Designing a nanobody against a Rid family hydrolase

The target is a Rid family detoxifying hydrolase from Bacillales, and the binder is a nanobody of 120 residues.

Target sequence: MNVMSSKFAPTAIGPYSQAIEHRGFIFMSGMLPIDPETNQLASLNIQEQTEQVLANIKNFLNDQGLELDQVIKTVMYITSMADFQVVNDIYASYFTTHRPARSCLEVSALPKGALIEIEAVVAKE

Starting nanobody: QVQLVESGGGLVQAGGSLRLSCAASGSIFNFKYMGWYRQAPGKQREVVATSDKNGDAVYADSVKGRFTISRDNDKNTVDLQMNNLKPEDTADYYCRASEKRPDGGIKYYWGQGTQVTVSS

The predicted pose of the binder on its target:
């Protein structure tokens, strides 16, 4: 079991790891729409937040020598289901050929007032 | 290379108005988003307002109804009209532009900031 980290994604600020690798699978913590350069929410709008979350996941994986097409499962947490179509359209621009298994949930709140959070499971292979 | 240059800051009395302007120059891109951020002394930088290419804007709760963001895509500019200013609006104001990179990431561009001081 290996603890994984990257400076190109939001740092862990509590009792958790950014990701854990075990037996060829990587379990990523939920990614928030935090700009790693400012350590603050990238924007107030759902479009920029969704782009930032997906970029954070992509940048984390690239730092580990991995690609988005190795993602096998995602869970999307959004604070309003009215945002689902916008989120889905942006998500599709990142998962163009390989599409992970996916759940989407509406939640009452996310850390730092975020509108979206995405967690992922990745196959190292 | 992209540069963002802010202007329009200064000293104003409470209840007054200022208009901030930001121009992007250099290797000019048609930015997907442009916006204004601010940082008061001793506080973290916070978003004030953002606008997409179509003029769809989002505002921080603290400025709704008082501030208006507007873009000119042809001039690659974004303006912030600030009305009914309050002492708590005192801060350095920063312009930011963002674009999607060809590889799927996001690149952010920041200006150097312009100071706004609102006296009581």

The site takes in the target's loop from Asp35 to Asn45, the helix that follows it, and Ser93 and Tyr94 on another helix. Numbering runs sequentially along each chain and follows no antibody scheme. Every structure and outcome here comes from a prediction model, and no binding was measured. Each candidate is made from the best design so far and compared with it.

1. The starting nanobody has no reliable pose, so its Lys53 in CDR2 and Tyr108 in CDR3 have no known partners. If we introduce K53S and Y108R, should we expect improvement? Yes, and both edits carry forward. Arg108 forms a salt bridge with the target's Asp35, hydrogen bonds to Gln52 and the Ala42 backbone, and rests against Ala42. Ser53 makes no lasting contact. Charge pairing may help settle the pose, but neither edit can take the credit alone.

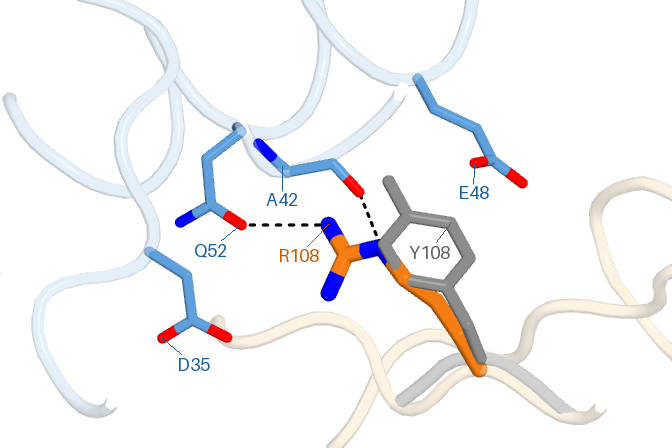
Y108R is shown near the target's Asp35, Ala42, Glu48 and Gln52, with the old side chain gray, the new one orange and target residues blue. Dashes in these pictures mark polar contacts in a single prediction; the discussion ignores those that don't recur across predictions.

2. The binder's Gly104, in CDR3, grazes the target's Ala55 and Asn59. Is the predicted effect of G104S enhancing, neutral or detrimental? Detrimental, so glycine stays. The model no longer places the binder with confidence, and such faint contacts do not explain why.

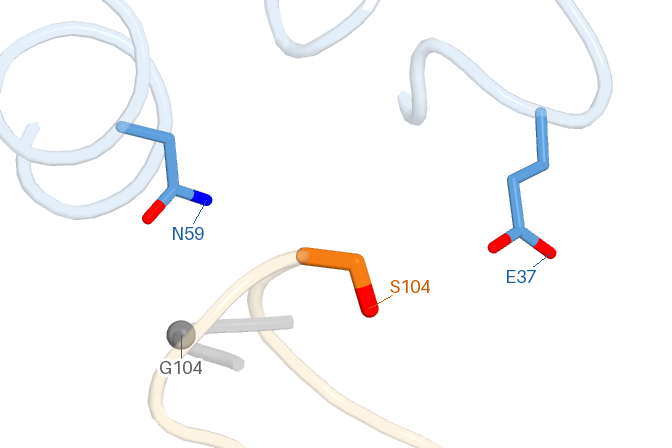
G104S is overlaid on the earlier pose near the target's Glu37 and Asn59.

3. The binder's Tyr33, in CDR1, lies against the target's Gln47, Glu48 and Glu51 and hydrogen bonds to Glu51, while Gly104 makes only its light contacts. After Y33R and G104T, is the binder predicted to attach better? No, far less well, and the pose becomes uncertain. Arginine might seem suited to glutamates, but it gives up the ring's flat packing surface. Either edit could be responsible.

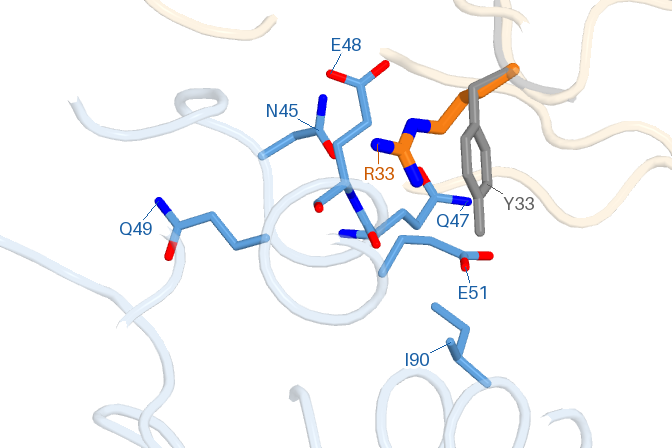
Y33R is overlaid on the earlier pose near the target's Gln47, Glu48 and Glu51.

4. The binder's Asp52, in CDR2, just reaches the target's Gln47. Does D52Q strengthen predicted binding? No, it gets much weaker, with no dependable pose. The slight contact cannot account for this, though the short acidic side chain may help shape CDR2.

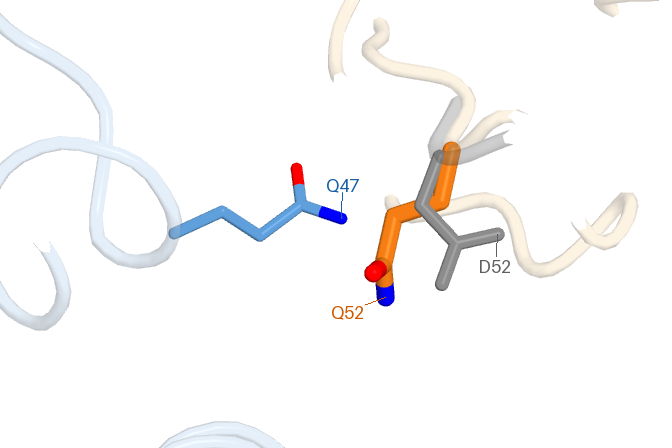
D52Q is overlaid on the earlier pose beside the target's Gln47.

5. In CDR3, Arg96 forms a salt bridge with the target's Glu48 and hydrogen bonds to the Ala42 backbone, while Arg108 engages Asp35, Ala42 and Gln52. True or false: R96N with R108Y strengthens predicted binding? False; it weakens, and the pose is in doubt. Removing both positive charges from beside acidic partners is a plausible cause, though their shares cannot be separated.

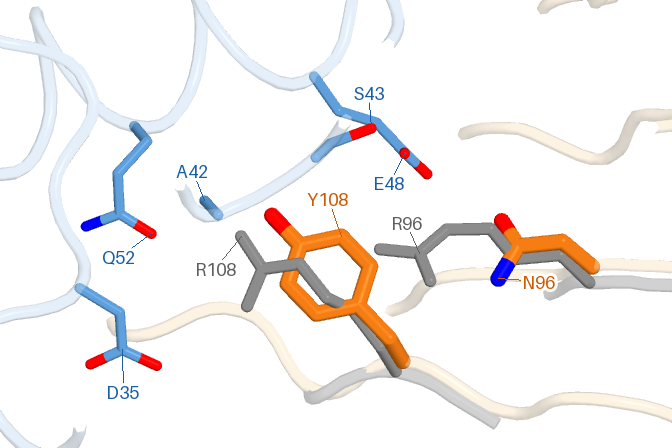
R96N and R108Y are shown with the target's Asp35, Ala42, Ser43, Glu48 and Gln52.

6. The binder's Val58, in CDR2, sits against the target's Ile46, Gln47 and Val86. What is the expected affinity change for V58Q? A large increase, and the edit is kept. The pose shifts, bringing Gln58 against the target's Leu44 and Asn45. The binder's Tyr37 trades a hydrogen bond with the target's Ser43 for one with the Ala42 backbone, its Gln44 bonds to the target's Gln40, and its Thr50 meets the target's Ser43. Its Tyr33 lets go of the target's Glu51. A flexible, polar side chain probably suits this loop, and the gain may come from the whole rearrangement.

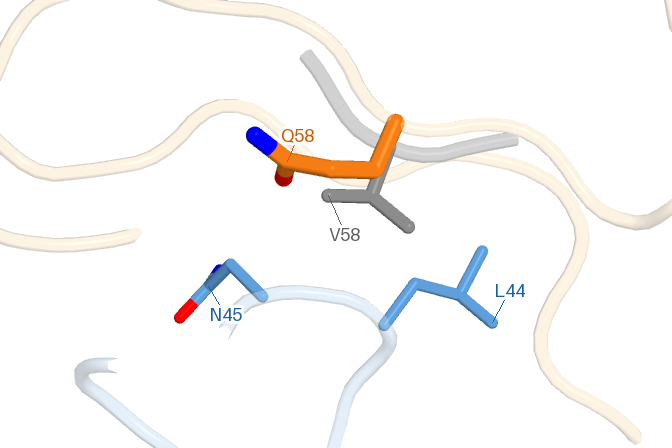
V58Q is shown beside the target's Leu44 and Asn45.

7. The binder's Gln58 now rests on the target's Leu44 and Asn45. If we introduce Q58Y, should we expect improvement? No, expect a steep decline, with no trustworthy pose. A rigid ring may fit poorly where glutamine can bend along the loop.

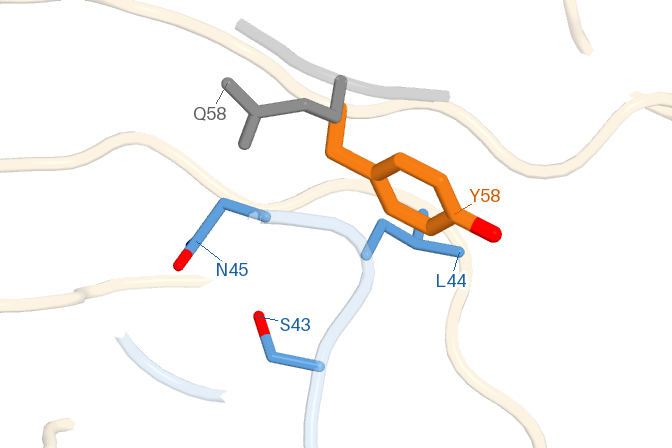
Q58Y is overlaid on the earlier pose near the target's Ser43, Leu44 and Asn45.

8. The binder's Ile106, in CDR3, leans on the target's Glu51. Is I106Y predicted to be enhancing, neutral or detrimental? Strongly detrimental, and the model cannot settle on a placement. Tyrosine is probably too bulky for this spot against the helix.

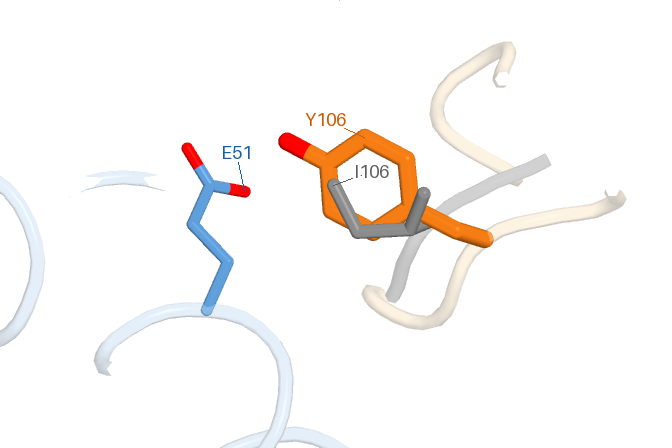
I106Y is shown beside the target's Glu51.

9. In CDR2, Gln58 contacts the target's Leu44 and Asn45, and Tyr59 brushes Leu44. After Q58T and Y59I, is the binder predicted to attach better? No, much less well, and its pose is unresolved. Threonine is short and branched like the original valine, so it may lack glutamine's reach, but Y59I could also contribute.

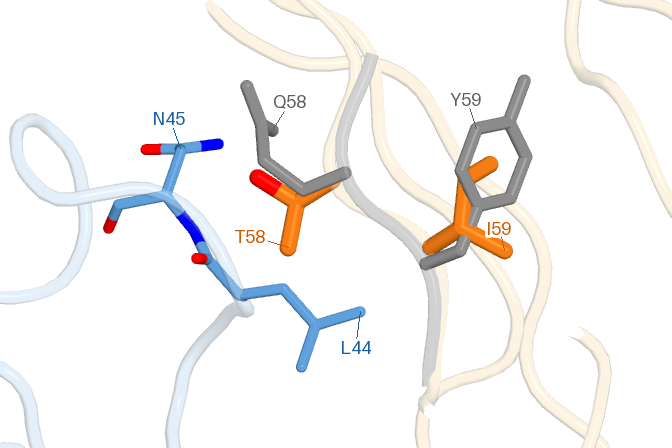
Q58T and Y59I are overlaid on the earlier pose near the target's Leu44 and Asn45.

10. In the shifted pose, the binder's Gly104 lightly touches the target's Lys58 and Tyr94. Does G104N strengthen predicted binding? No, it stays about the same, and glycine remains. Asn104 hydrogen bonds to the target's Ser93 backbone, lies against Tyr94 and bonds to it through its own backbone. The binder's Gln58 and Ile106 also gain contacts, but its Gly105 loses a bond to the target's Tyr94. The gains may be offset by that loss or by the cost of stripping water from polar groups.

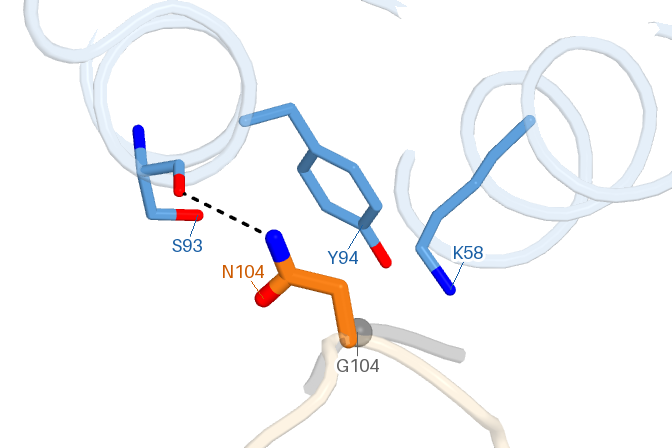
G104N is shown with the target's Lys58, Ser93 and Tyr94.

11. The binder's Gln58 lies on the target's Leu44 and Asn45, and the backbone of Gly105, in CDR3, hydrogen bonds to the target's Tyr94. True or false: Q58Y with G105V strengthens predicted binding? False; it weakens greatly. Tyr58 meets the target's Asn45 and Gln47, and Val105 only skims Asn59. Hydrogen bonds from the binder's Gln44 to the target's Gln40, and from its Asp103 to the target's Lys58, disappear. Q58Y fares badly alone, so valine's part is unclear.

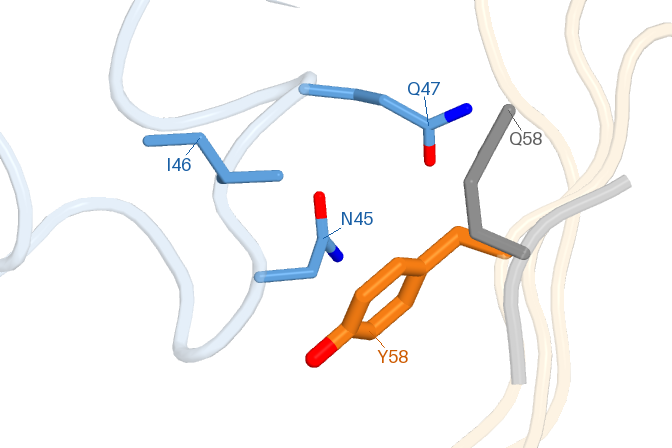
Q58Y is shown with the target's Asn45, Ile46 and Gln47.

12. The binder's Tyr59 brushes the target's Leu44, and its Arg108 pairs with the target's Asp35 and hydrogen bonds to Gln52. What is the expected affinity change for Y59L with R108P? None to speak of, and neither is kept. Leu59 retains the light touch, while Pro108 has no lasting partner. The salt bridge therefore seems dispensable in this pose, unless Y59L compensates.

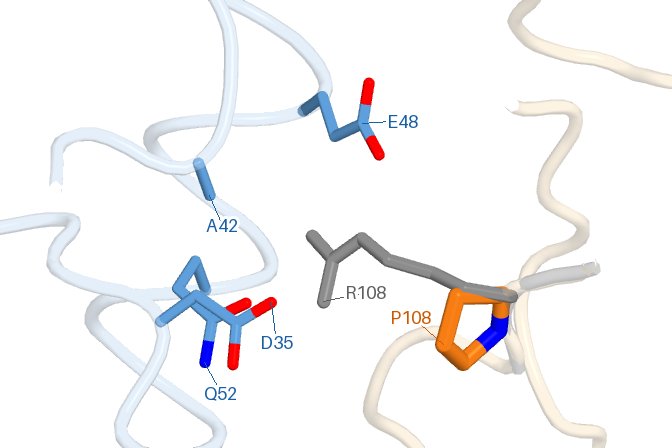
R108P is shown near the target's Asp35, Ala42, Glu48 and Gln52.

13. The binder's Ile106 rests against the target's Glu51. If we introduce I106L, should we expect improvement? Yes, and it carries forward. Leu106 contacts both Glu48 and Glu51 of the target. Leucine branches farther from the backbone, which probably lets it cover the glutamates' carbon stems without tyrosine's bulk.

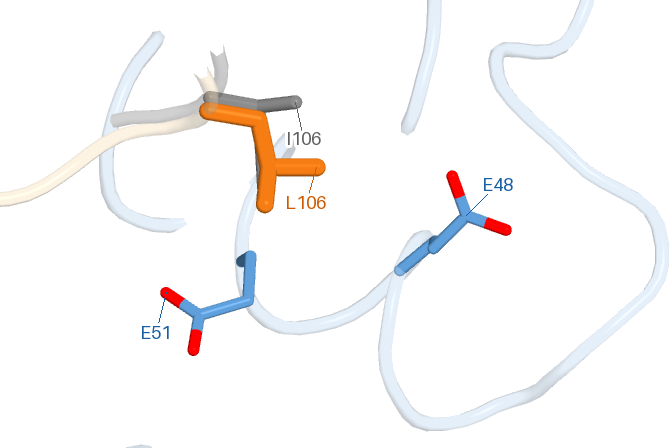
I106L is shown with the target's Glu48 and Glu51.

14. The binder's Tyr59 still grazes the target's Leu44, and its Arg108 still holds the target's Asp35 and Gln52. Is Y59R with R108K predicted to be enhancing, neutral or detrimental? Neutral, so neither is adopted. Both new residues keep the old contacts, and the binder's Val47 picks up the target's Ser43. Both positions appear tolerant in this pose.

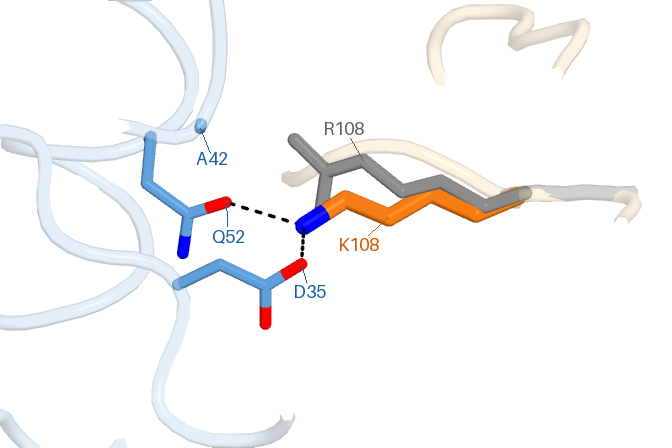
R108K is shown with the target's Asp35, Ala42 and Gln52.

15. In CDR2, Ser53 just reaches the target's Gln47, and Gln58 lies on Leu44 and Asn45. After S53L and Q58Y, is the binder predicted to attach better? No, far less well. Leu53 finds no stable partner, and Tyr58 keeps glutamine's neighbors. The contacts explain little, but every candidate with Tyr58 has declined sharply.

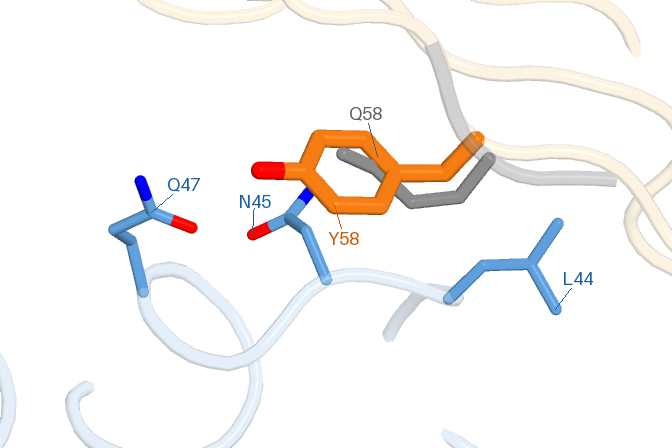
Q58Y is shown with the target's Leu44, Asn45 and Gln47.

16. The binder's Lys107, in CDR3, has no persistent contact with the target. Does K107V strengthen predicted binding? No, it stays about the same, and lysine is retained. Valine finds no partner either, which suggests that this side chain lies outside the interface.

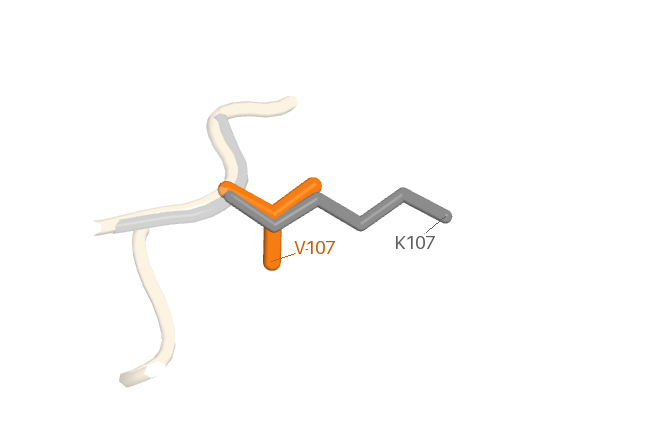
K107V is shown with no target residue close enough to draw.

17. The binder's Tyr33 covers the target's Gln47 and Glu48. Its Lys100, in CDR3, lies along the target's Glu51, forms a salt bridge with it and hydrogen bonds to Ser93. True or false: Y33K with K100H strengthens predicted binding? False; it drops sharply, leaving no reliable pose. Lysine lacks the ring's surface, and histidine is shorter than lysine and mostly uncharged, so either edit may be to blame.

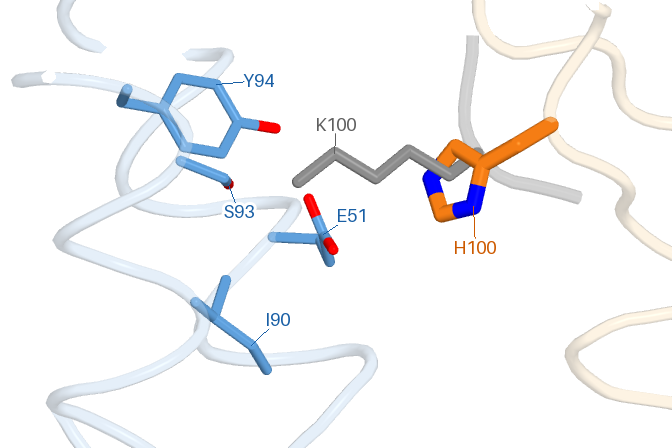
K100H is overlaid on the earlier pose near the target's Glu51, Ile90, Ser93 and Tyr94.

18. The binder's Lys100 links the target's Glu51 and Ser93. What is the expected affinity change for K100Y alone? A large decrease, and the placement becomes uncertain. Tyrosine, like histidine, is a poor substitute for a long, charged arm, which suggests that the salt bridge matters.

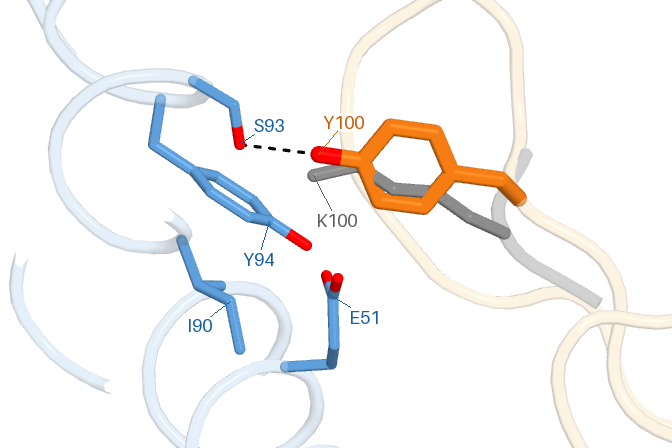
K100Y is shown with the target's Glu51, Ile90, Ser93 and Tyr94.

The best design overall is candidate 13, which carries K53S, V58Q, I106L and Y108R. It is predicted to bind far better than the starting nanobody, although its modelled interface is only moderately confident.

Final nanobody: QVQLVESGGGLVQAGGSLRLSCAASGSIFNFKYMGWYRQAPGKQREVVATSDSNGDAQYADSVKGRFTISRDNDKNTVDLQMNNLKPEDTADYYCRASEKRPDGGLKRYWGQGTQVTVSS

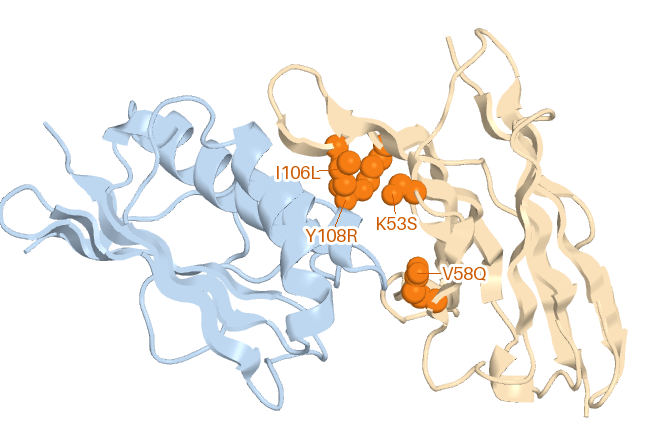
The whole final complex is shown with the target pale blue, the binder pale orange and the side chains that differ from the start as orange spheres.

For this target, the predictions favor a binder that grips the acidic helix and its preceding loop together. At the helix, they favor long, positive side chains, with the binder's Lys100 on the target's Glu51 and probably its Arg96 on the target's Glu48. The binder's Leu106 and Tyr33 supply packing there, though Tyr33 and Arg96 were only changed alongside other residues. At the loop, they favor a flexible, polar Gln58 against the target's Leu44 and Asn45, with the short Asp52 nearby. The binder's framework residues Tyr37 and Gln44 add hydrogen bonds to the loop, and the backbone of its Asp103 and Gly105 bonds to the target's Lys58 and Tyr94.

The predictions argue against tyrosine at binder positions 58, 100 and 106, and against lengthening Asp52 to glutamine. Position 104 gains nothing from the replacements tried, while positions 59, 107 and, in the shifted pose, 108 appear to leave room for variation.